Q: Which surface of the target does this nanobody cover?

A: On the endoribonuclease YbeY, it covers a set of strands with exposed hydrophobic side chains, bordered by acidic residues and a helix. Every binding verdict here comes from a prediction, and the structures too are computed rather than measured.

Q: Here are the sequences, numbered sequentially along each chain rather than by an antibody scheme.

Target: MLRPDTISIINQTKGKLPRLPFANIKDKILGKKYELSIVFLEDKEIKKINKKYRGKNKPTNVLSFSLAENSGEILLAPDVIKKEAPKFGMNIKNFTGFLIIHGMLHLLGFDHGSTMEAKEEKWKKYFHIK

Starting nanobody: QVQLQESGGGLVQAGGSLRLSCAASGNVSRIRTTGWYRQAPGKERELVASISSVDVTVYADSVKGRFTISRDNAKNTVYLQMNSLKPEDTAVYYCAARELFKGYTDPNSADNYQYWGQGTQVTVSS

Modelled complex:
């Protein structure tokens, strides 16, 4: 059963999206009332945004933006994810799932560190992301 | 409540340029996407370009490479730079803005936009 009220998933690339339970992941981590947009972008598009907001003139696998108390956006670059997934010992589907969890924890205000890593491992286990 | 005010329309010869502006006022913190739509006589309103609050852009195929959408956060203003104009670009151009899109339907459908400007005429003569 789709629950489209508080999540939007937009693919601006030519490739197919991995089959992940995006709505369930969002509801469990961010809550049902959180308004989330997930956008899959070409490398050149995410590079422009990474330069503007992070000062990095290169593509990146994920960017997350808290837009309001209960609203945010996660940008993903499937081509970067494809190249990087083997370096983390993960397939593309699982690495995408991990990066979405990672982005959502940033939206909750967590920074990189042991607390965030523990939460990432909890949610990876819960959603069977190996 | 959000108000949108367009400016910059007019008459121009084919090959020329115009820059449209859309200034937003009111409760602008809720806006997630601002876009330009156009409607020619006898045709349906169509997306020209849109830009999100994090600079994700979309362009109609018919304007790619000729039109550029941008925004100025300090002025709450979105611009549409229209270059290499053609007679088929003649239309009323509307600024529109939306909050977070709900669901899996086309987020660029006009039905998903809550706030609309009055429209500005662009006429391209041959």
């Amino acid at each position: 059963m789709l629950r489209p009220d508080t999540i939007s998933i937009i693919n601006q690339t030519k490739g197919k999206l991995p089959r992940l339970p995006f709505a369930n992941i969002k509801d469990k981590i961010l809550g049902k009332k959180y308004e989330l947009s997930i956008v899959f972008l070409e490398d050149k598009e995410i590079k422009k945004i990474n330069k503007k907001y992070r000062g990095k003139n290169k593509p990146t696998n994920v960017l997350s933006f808290s837009l309001a108390e209960n609203s945010g956006e996660i940008l993903l670059a499937p081509d970067v994810i494809k190249k990087e997934a083997p370096k983390f010992g993960m397939n593309i589907k699982n690495f995408t799932g991990f990066l979405i969890i990672h982005g959502m924890l940033h939206l909750l205000g967590f920074d990189h560190g042991s607390t965030m890593e523990a939460k990432e491992e909890k949610w990876k286990k819960y959603f069977h992301i190996k | 409540q959000v108000q949108l005010q367009e400016s910059g329309g007019g008459l121009v010869q084919a090959g020329g340029s115009l820059r449209l502006s859309c200034a937003a006022s009111g409760n602008v913190s809720r806006i997630r996407t601002t876009g330009w739509y156009r409607q020619a006589p006898g045709k349906e309103r169509e997306l020209v370009a849109s830009i999100s609050s994090v600079d994700v852009t979309v362009y109609a195929d018919s304007v790619k490479g000729r039109f550029t959408i941008s925004r100025d956060n300090a002025k709450n203003t979105v611009y549409l730079q229209m270059n290499s104009l053609k007679p088929e670009d003649t239309a009323v151009y509307y600024c529109a803005a939306r909050e977070l899109f709900k669901g899996y339907t086309d987020p660029n459908s006009a039905d998903n936009y809550q706030y609309w400007g009055q429209g500005t005429q662009v006429t391209v003569s041959s």

How do they meet?

A: In the binder's CDR2, V54 and V56 cover target L41, F65 and L75, while binder D55 engages K52 and Y53 on the target's helix. CDR1 reaches target E35, L67 and S71, and CDR3 follows the target's strand from I7 to I10. Each trial mutates the best binder so far, called the template, and is compared with it.

Q: Is F101->L worth making in the binder?

A: Probably, yes. A large gain in binding is predicted. This CDR3 residue rests on target S8 as phenylalanine and on target I10 as leucine, plausibly a better hydrophobic match. Binder D55 also settles against target Y53. The mutation joins the template.

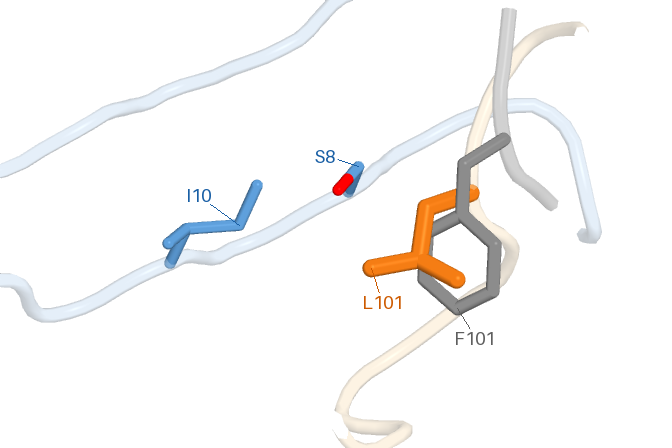
F101->L beside target S8 and I10, with the old side chain gray, the new one orange and target residues blue. The close-ups each come from a single predicted structure, whose polar contacts are dashed; the text follows the consensus of the predictions, so the two can differ.

Q: Is R30->Y expected to increase affinity?

A: No, a decrease is expected. R30 in CDR1 forms a salt bridge with target E35, whereas tyrosine finds no lasting contact. Losing the charge pair is the likely cost, and R30 stays.

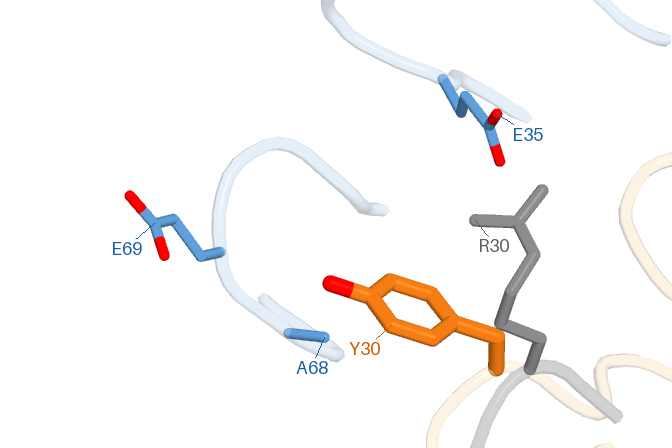
R30->Y with target E35, A68 and E69.

Q: Is the Y104->N variant predicted to be the better binder?

A: Yes, predicted better. The CDR3 tyrosine lies against target I9, which asparagine only grazes, but binder L100 gains contact with target I7. The smaller residue may let the loop settle more favorably. N104 is carried forward.

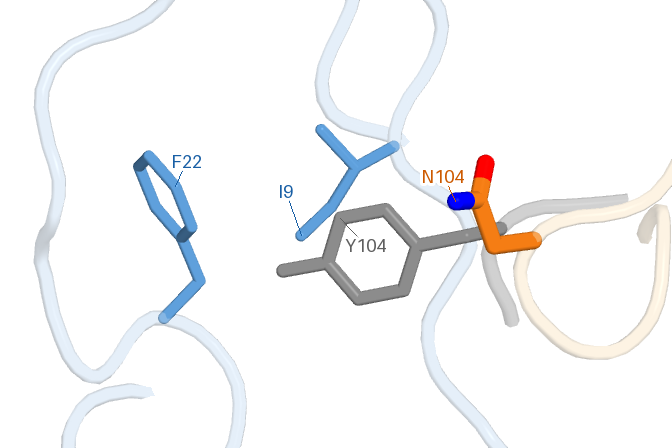
Y104->N with target I9 and F22.

Q: What's the binding outcome of D111->E?

A: No meaningful shift is predicted. Neither acid at this CDR3 position keeps contact with the target. Binder L100 loses its contact with target I7, apparently at little cost. The template keeps D111.

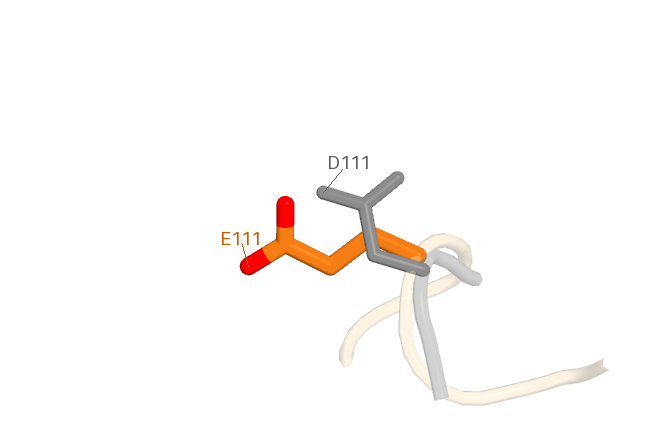
D111->E, with no target residue near enough to draw.

Q: Compared with the template, does V58->Q improve binding?

A: No, predicted binding is on a par. In CDR2, valine just brushes target Q12. The longer glutamine rests against it without evident benefit, so V58 stays.

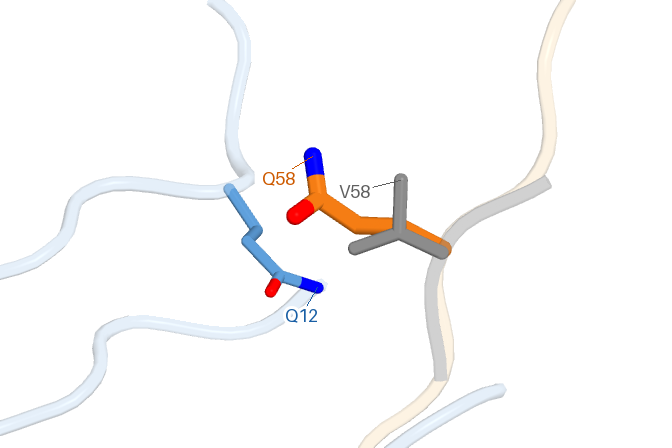
V58->Q with target Q12.

Q: Does P107->L improve or worsen binding?

A: It worsens predicted binding greatly. Both side chains contact target I10 from CDR3, but binder L100 loses contact with target S37. Proline restricts the backbone, so it may hold the loop in a shape that leucine cannot. P107 stays.

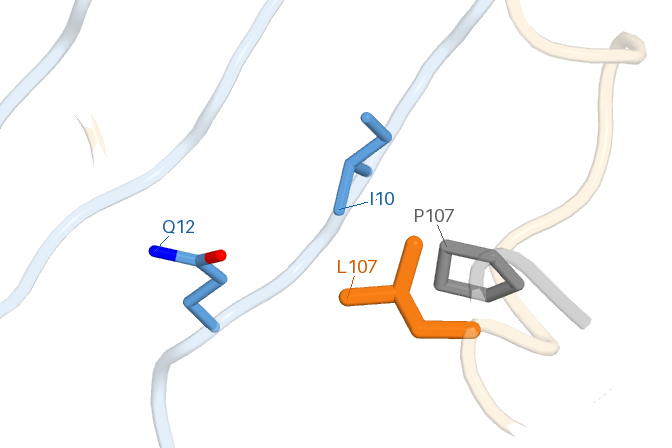
P107->L with target I10 and Q12.

Q: Would R32->F be worthwhile?

A: Probably not; binding is predicted to fall sharply. From CDR1, arginine hydrogen-bonds to target S37, S71 and the E35 backbone, and leans on target L67. Phenylalanine's side chain cannot make those bonds, which may explain the loss, though the variant has no reliable modelled placement. It is set aside.

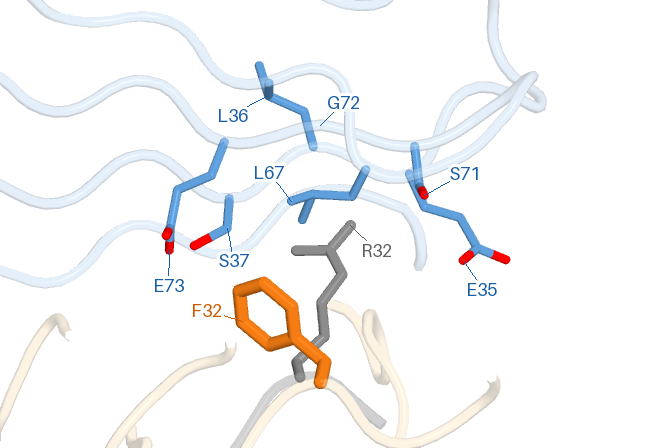
R32->F with target E35, S37, L67, S71 and E73.

Q: Is L101->F expected to raise affinity?

A: No, a large decrease is expected. The side chain shifts from target I10 back to S8, and binder L100 loses target S37. This reversal supports the earlier preference for leucine, which stays.

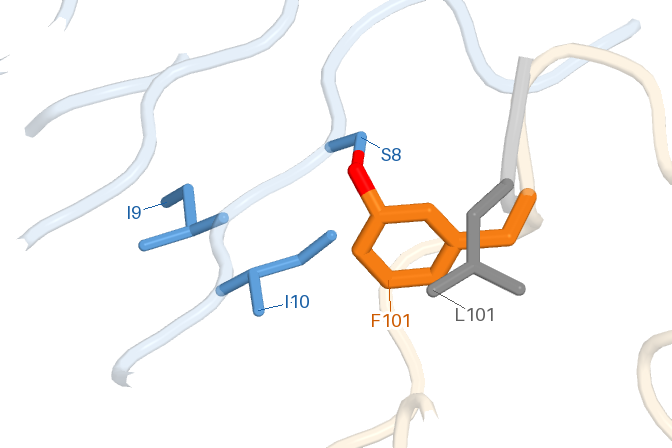
L101->F with target S8, I9 and I10.

Q: Is L100->R predicted to make a better binder?

A: No, predicted far worse. This CDR3 leucine nestles among target T6, I7, S8, E35 and S37. A long, charged side chain may fit poorly there despite the nearby acid, but the variant's position is too uncertain to assign contacts. L100 stays.

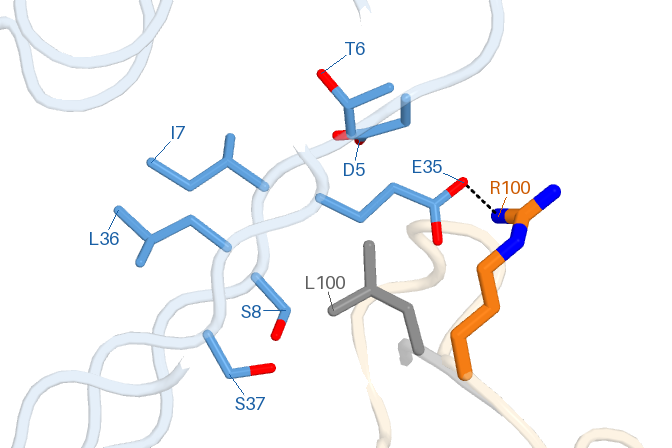
L100->R with target T6, I7, S8, E35 and S37.

Q: What does R32->H + S53->I do to binding?

A: An improvement is predicted. Binder H32 trades arginine's contacts for a hydrogen bond to target E73. In CDR2, serine only skims target Y53 and L67, whereas isoleucine presses against L67 and has a backbone hydrogen bond with that tyrosine.

Elsewhere, binder K102 replaces R30 as the salt-bridge partner of target E35, and binder G103 bonds backbone to backbone with target I7. Binder L100 loses target T6 and I7, and framework R71 approaches the like-charged target K52. Covering L67 with a hydrophobic side chain may help, but neither mutation can be credited alone. Both enter the template.

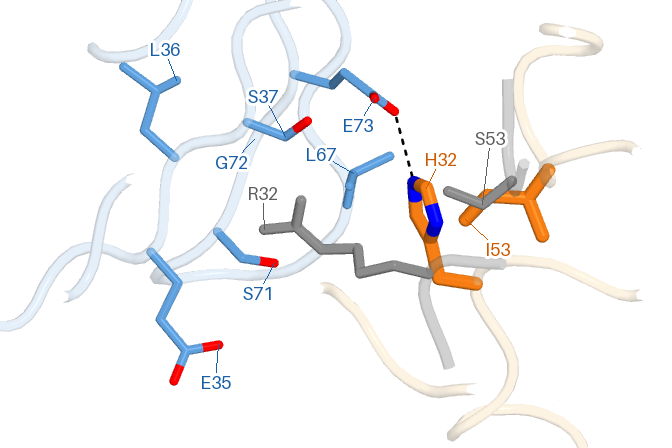
R32->H + S53->I with target E35, S37, L67, S71 and E73.

Q: Against that template, does H32->Y + I53->W improve binding?

A: No, predicted binding declines steeply. Tyrosine keeps the hydrogen bond to target E73, adds one to S37, and lies against both and L67. Tryptophan spreads over target F65, S66, L67 and E73, without the backbone bond to target Y53. Binder L100 gains target L36, while binder K102 loses its salt bridge. Two bulky rings may disturb the fit despite their added contacts, though their effects are not separated. The template is unchanged.

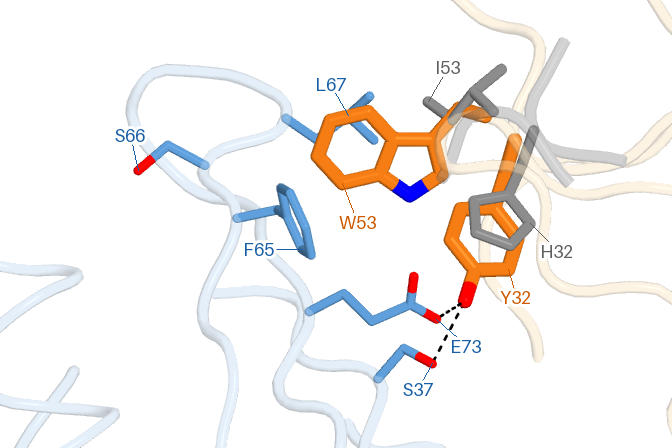
H32->Y + I53->W with target S37, F65, S66, L67 and E73.

Q: Does V54->M + V56->M help or harm binding?

A: It harms predicted binding badly. Binder M54 keeps target F65 but loses L75, while binder M56 keeps target L41 and L75 and adds V39. The backbone hydrogen bond of binder T57 moves from target Q12 to E45, and binder D55 no longer rests on target Y53. Together, the longer side chains seem to displace CDR2. Both valines stay.

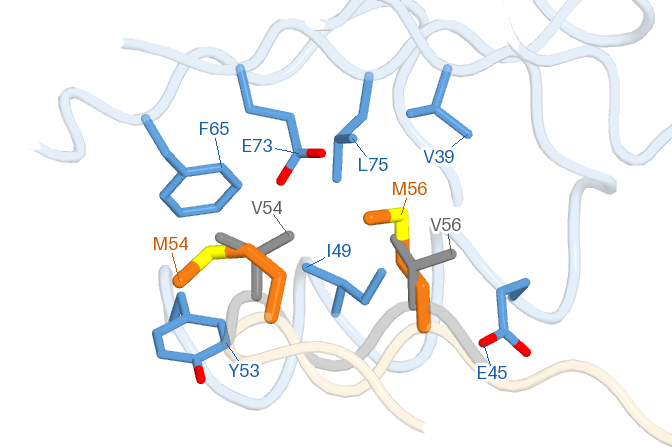
V54->M + V56->M with target V39, E45, Y53, F65 and L75.

Q: How about L100->P, is that worth making?

A: Probably not; a large fall in binding is predicted. In this template, leucine contacts target E35, S37 and L67, while the proline variant cannot be placed with confidence. Proline's shorter reach and constrained backbone may both matter. L100 remains.

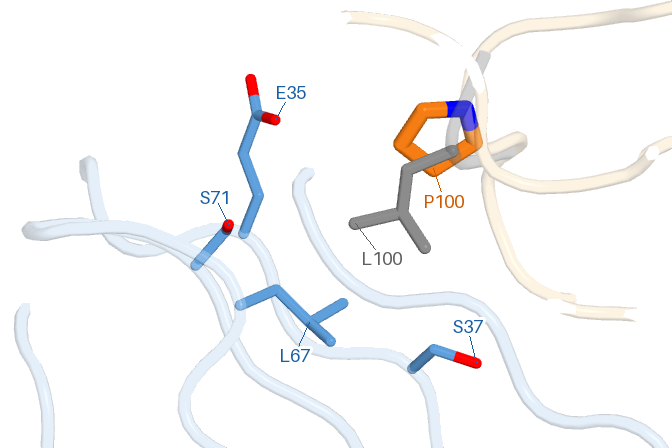
L100->P laid onto the template's pose, with target E35, S37, L67 and S71.

Q: Should D55->M be expected to increase affinity?

A: No, a large decrease is expected. Aspartate sits against target K52 and Y53, with a salt bridge to the first and a hydrogen bond to the second. Methionine retains only packing with that tyrosine. Binder R71 moves away from target K52 but also loses its hydrogen bond to target Y53. The lost polar network is the likely cause, and D55 stays.

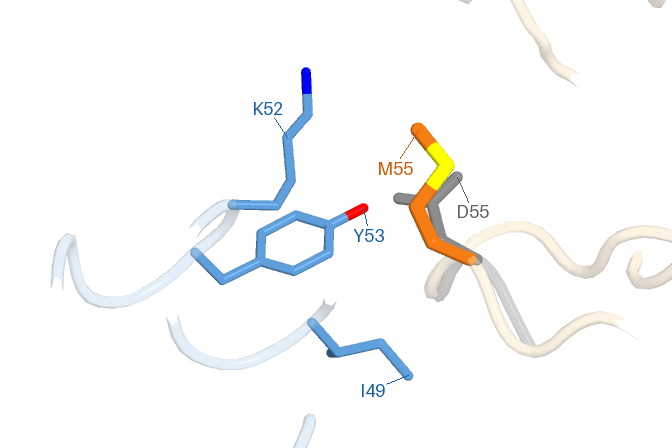
D55->M with target I49, K52 and Y53.

Q: Is the L101->H variant predicted to bind better?

A: No, predicted worse. Leucine now only lightly touches target S8 and I10, histidine grazes S8 alone, and binder K102 gains packing with target E35. These small changes do not clearly explain the loss. L101 stays.

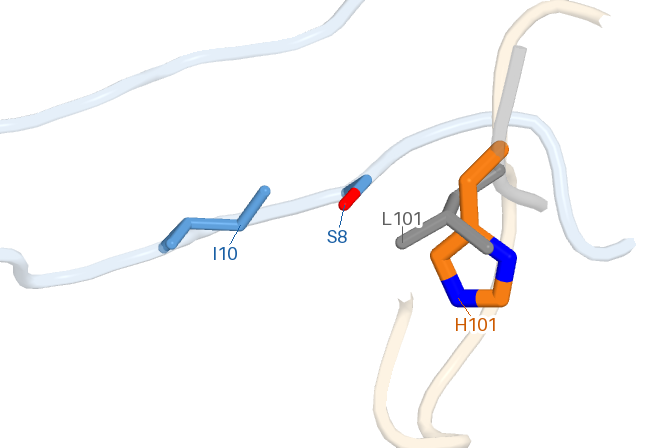
L101->H with target S8 and I10.

Q: What's the outcome for D55->V?

A: A large reduction in predicted binding. Valine still contacts target K52 and Y53 and adds a backbone hydrogen bond with target K48, but aspartate's salt bridge and hydrogen bond disappear. Binder R71 again leaves K52 and loses its bond to the target tyrosine. As with methionine, packing seems unable to replace the polar bonds. D55 remains.

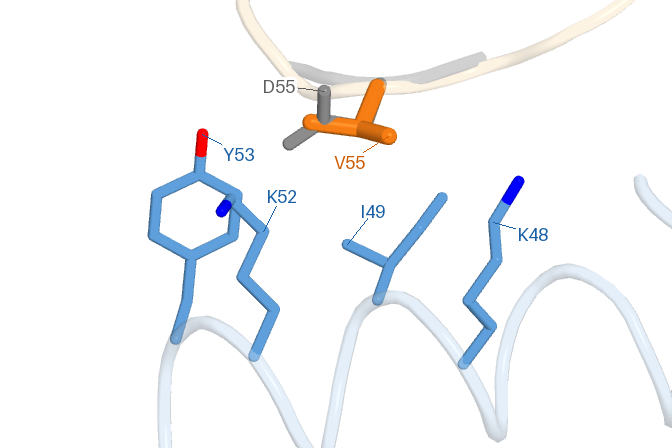
D55->V with target K48, I49, K52 and Y53.

Q: Relative to the template, does V58->T improve binding?

A: No, binding is predicted to be about level. Threonine turns valine's faint touch on target Q12 into a hydrogen bond, which may merely replace one with water. V58 stays.

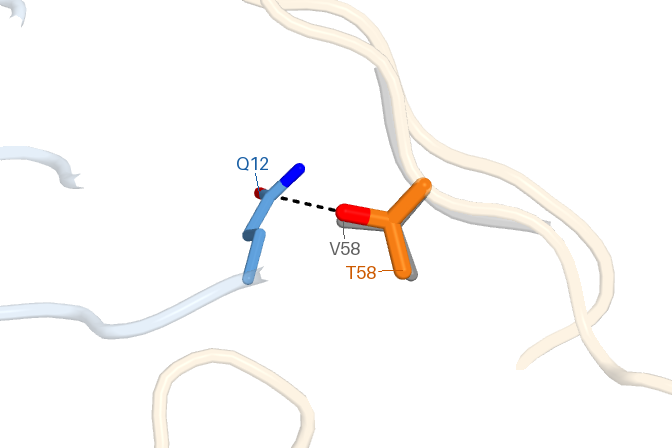
V58->T with target Q12.

Q: Which design ranks best overall?

A: The one carrying R32->H + S53->I + F101->L + Y104->N. It is predicted to bind far better than the start, and its interface is modelled with confidence.

Its sequence: QVQLQESGGGLVQAGGSLRLSCAASGNVSRIHTTGWYRQAPGKERELVASISIVDVTVYADSVKGRFTISRDNAKNTVYLQMNSLKPEDTAVYYCAARELLKGNTDPNSADNYQYWGQGTQVTVSS

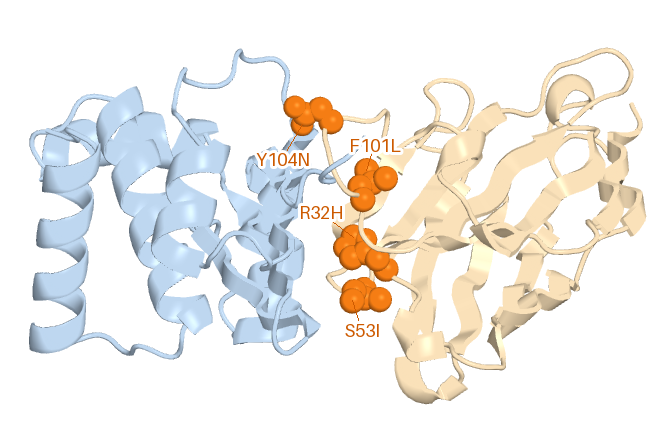
The whole final complex, with the target pale blue, the binder pale orange and side chains that differ from the start as orange spheres.

Q: What does this target want from a binder?

A: In CDR2, the predictions favor aspartate at 55 for target K52 and Y53, flanked by compact valines over target L41, F65 and L75. They favor binder H32 and I53 as a pair, offering a hydrogen bond to target E73 and hydrophobic cover for L67. In CDR3 they favor leucines at 100 and 101, asparagine over tyrosine at 104, and proline at 107 against target I10. The best design also pairs binder K102 with target E35 and the backbone of binder G103 with that of target I7.

The mutations tried at binder positions 58 and 111 make little predicted difference. The predictions disfavor hydrophobic replacements for binder D55, arginine or proline at 100, aromatic rings at 101, tyrosine at 30 and phenylalanine at 32, along with the bulkier pairs tried at 32 and 53 or at 54 and 56. On this surface, they favor a close fit with polar partners satisfied over simply adding contact.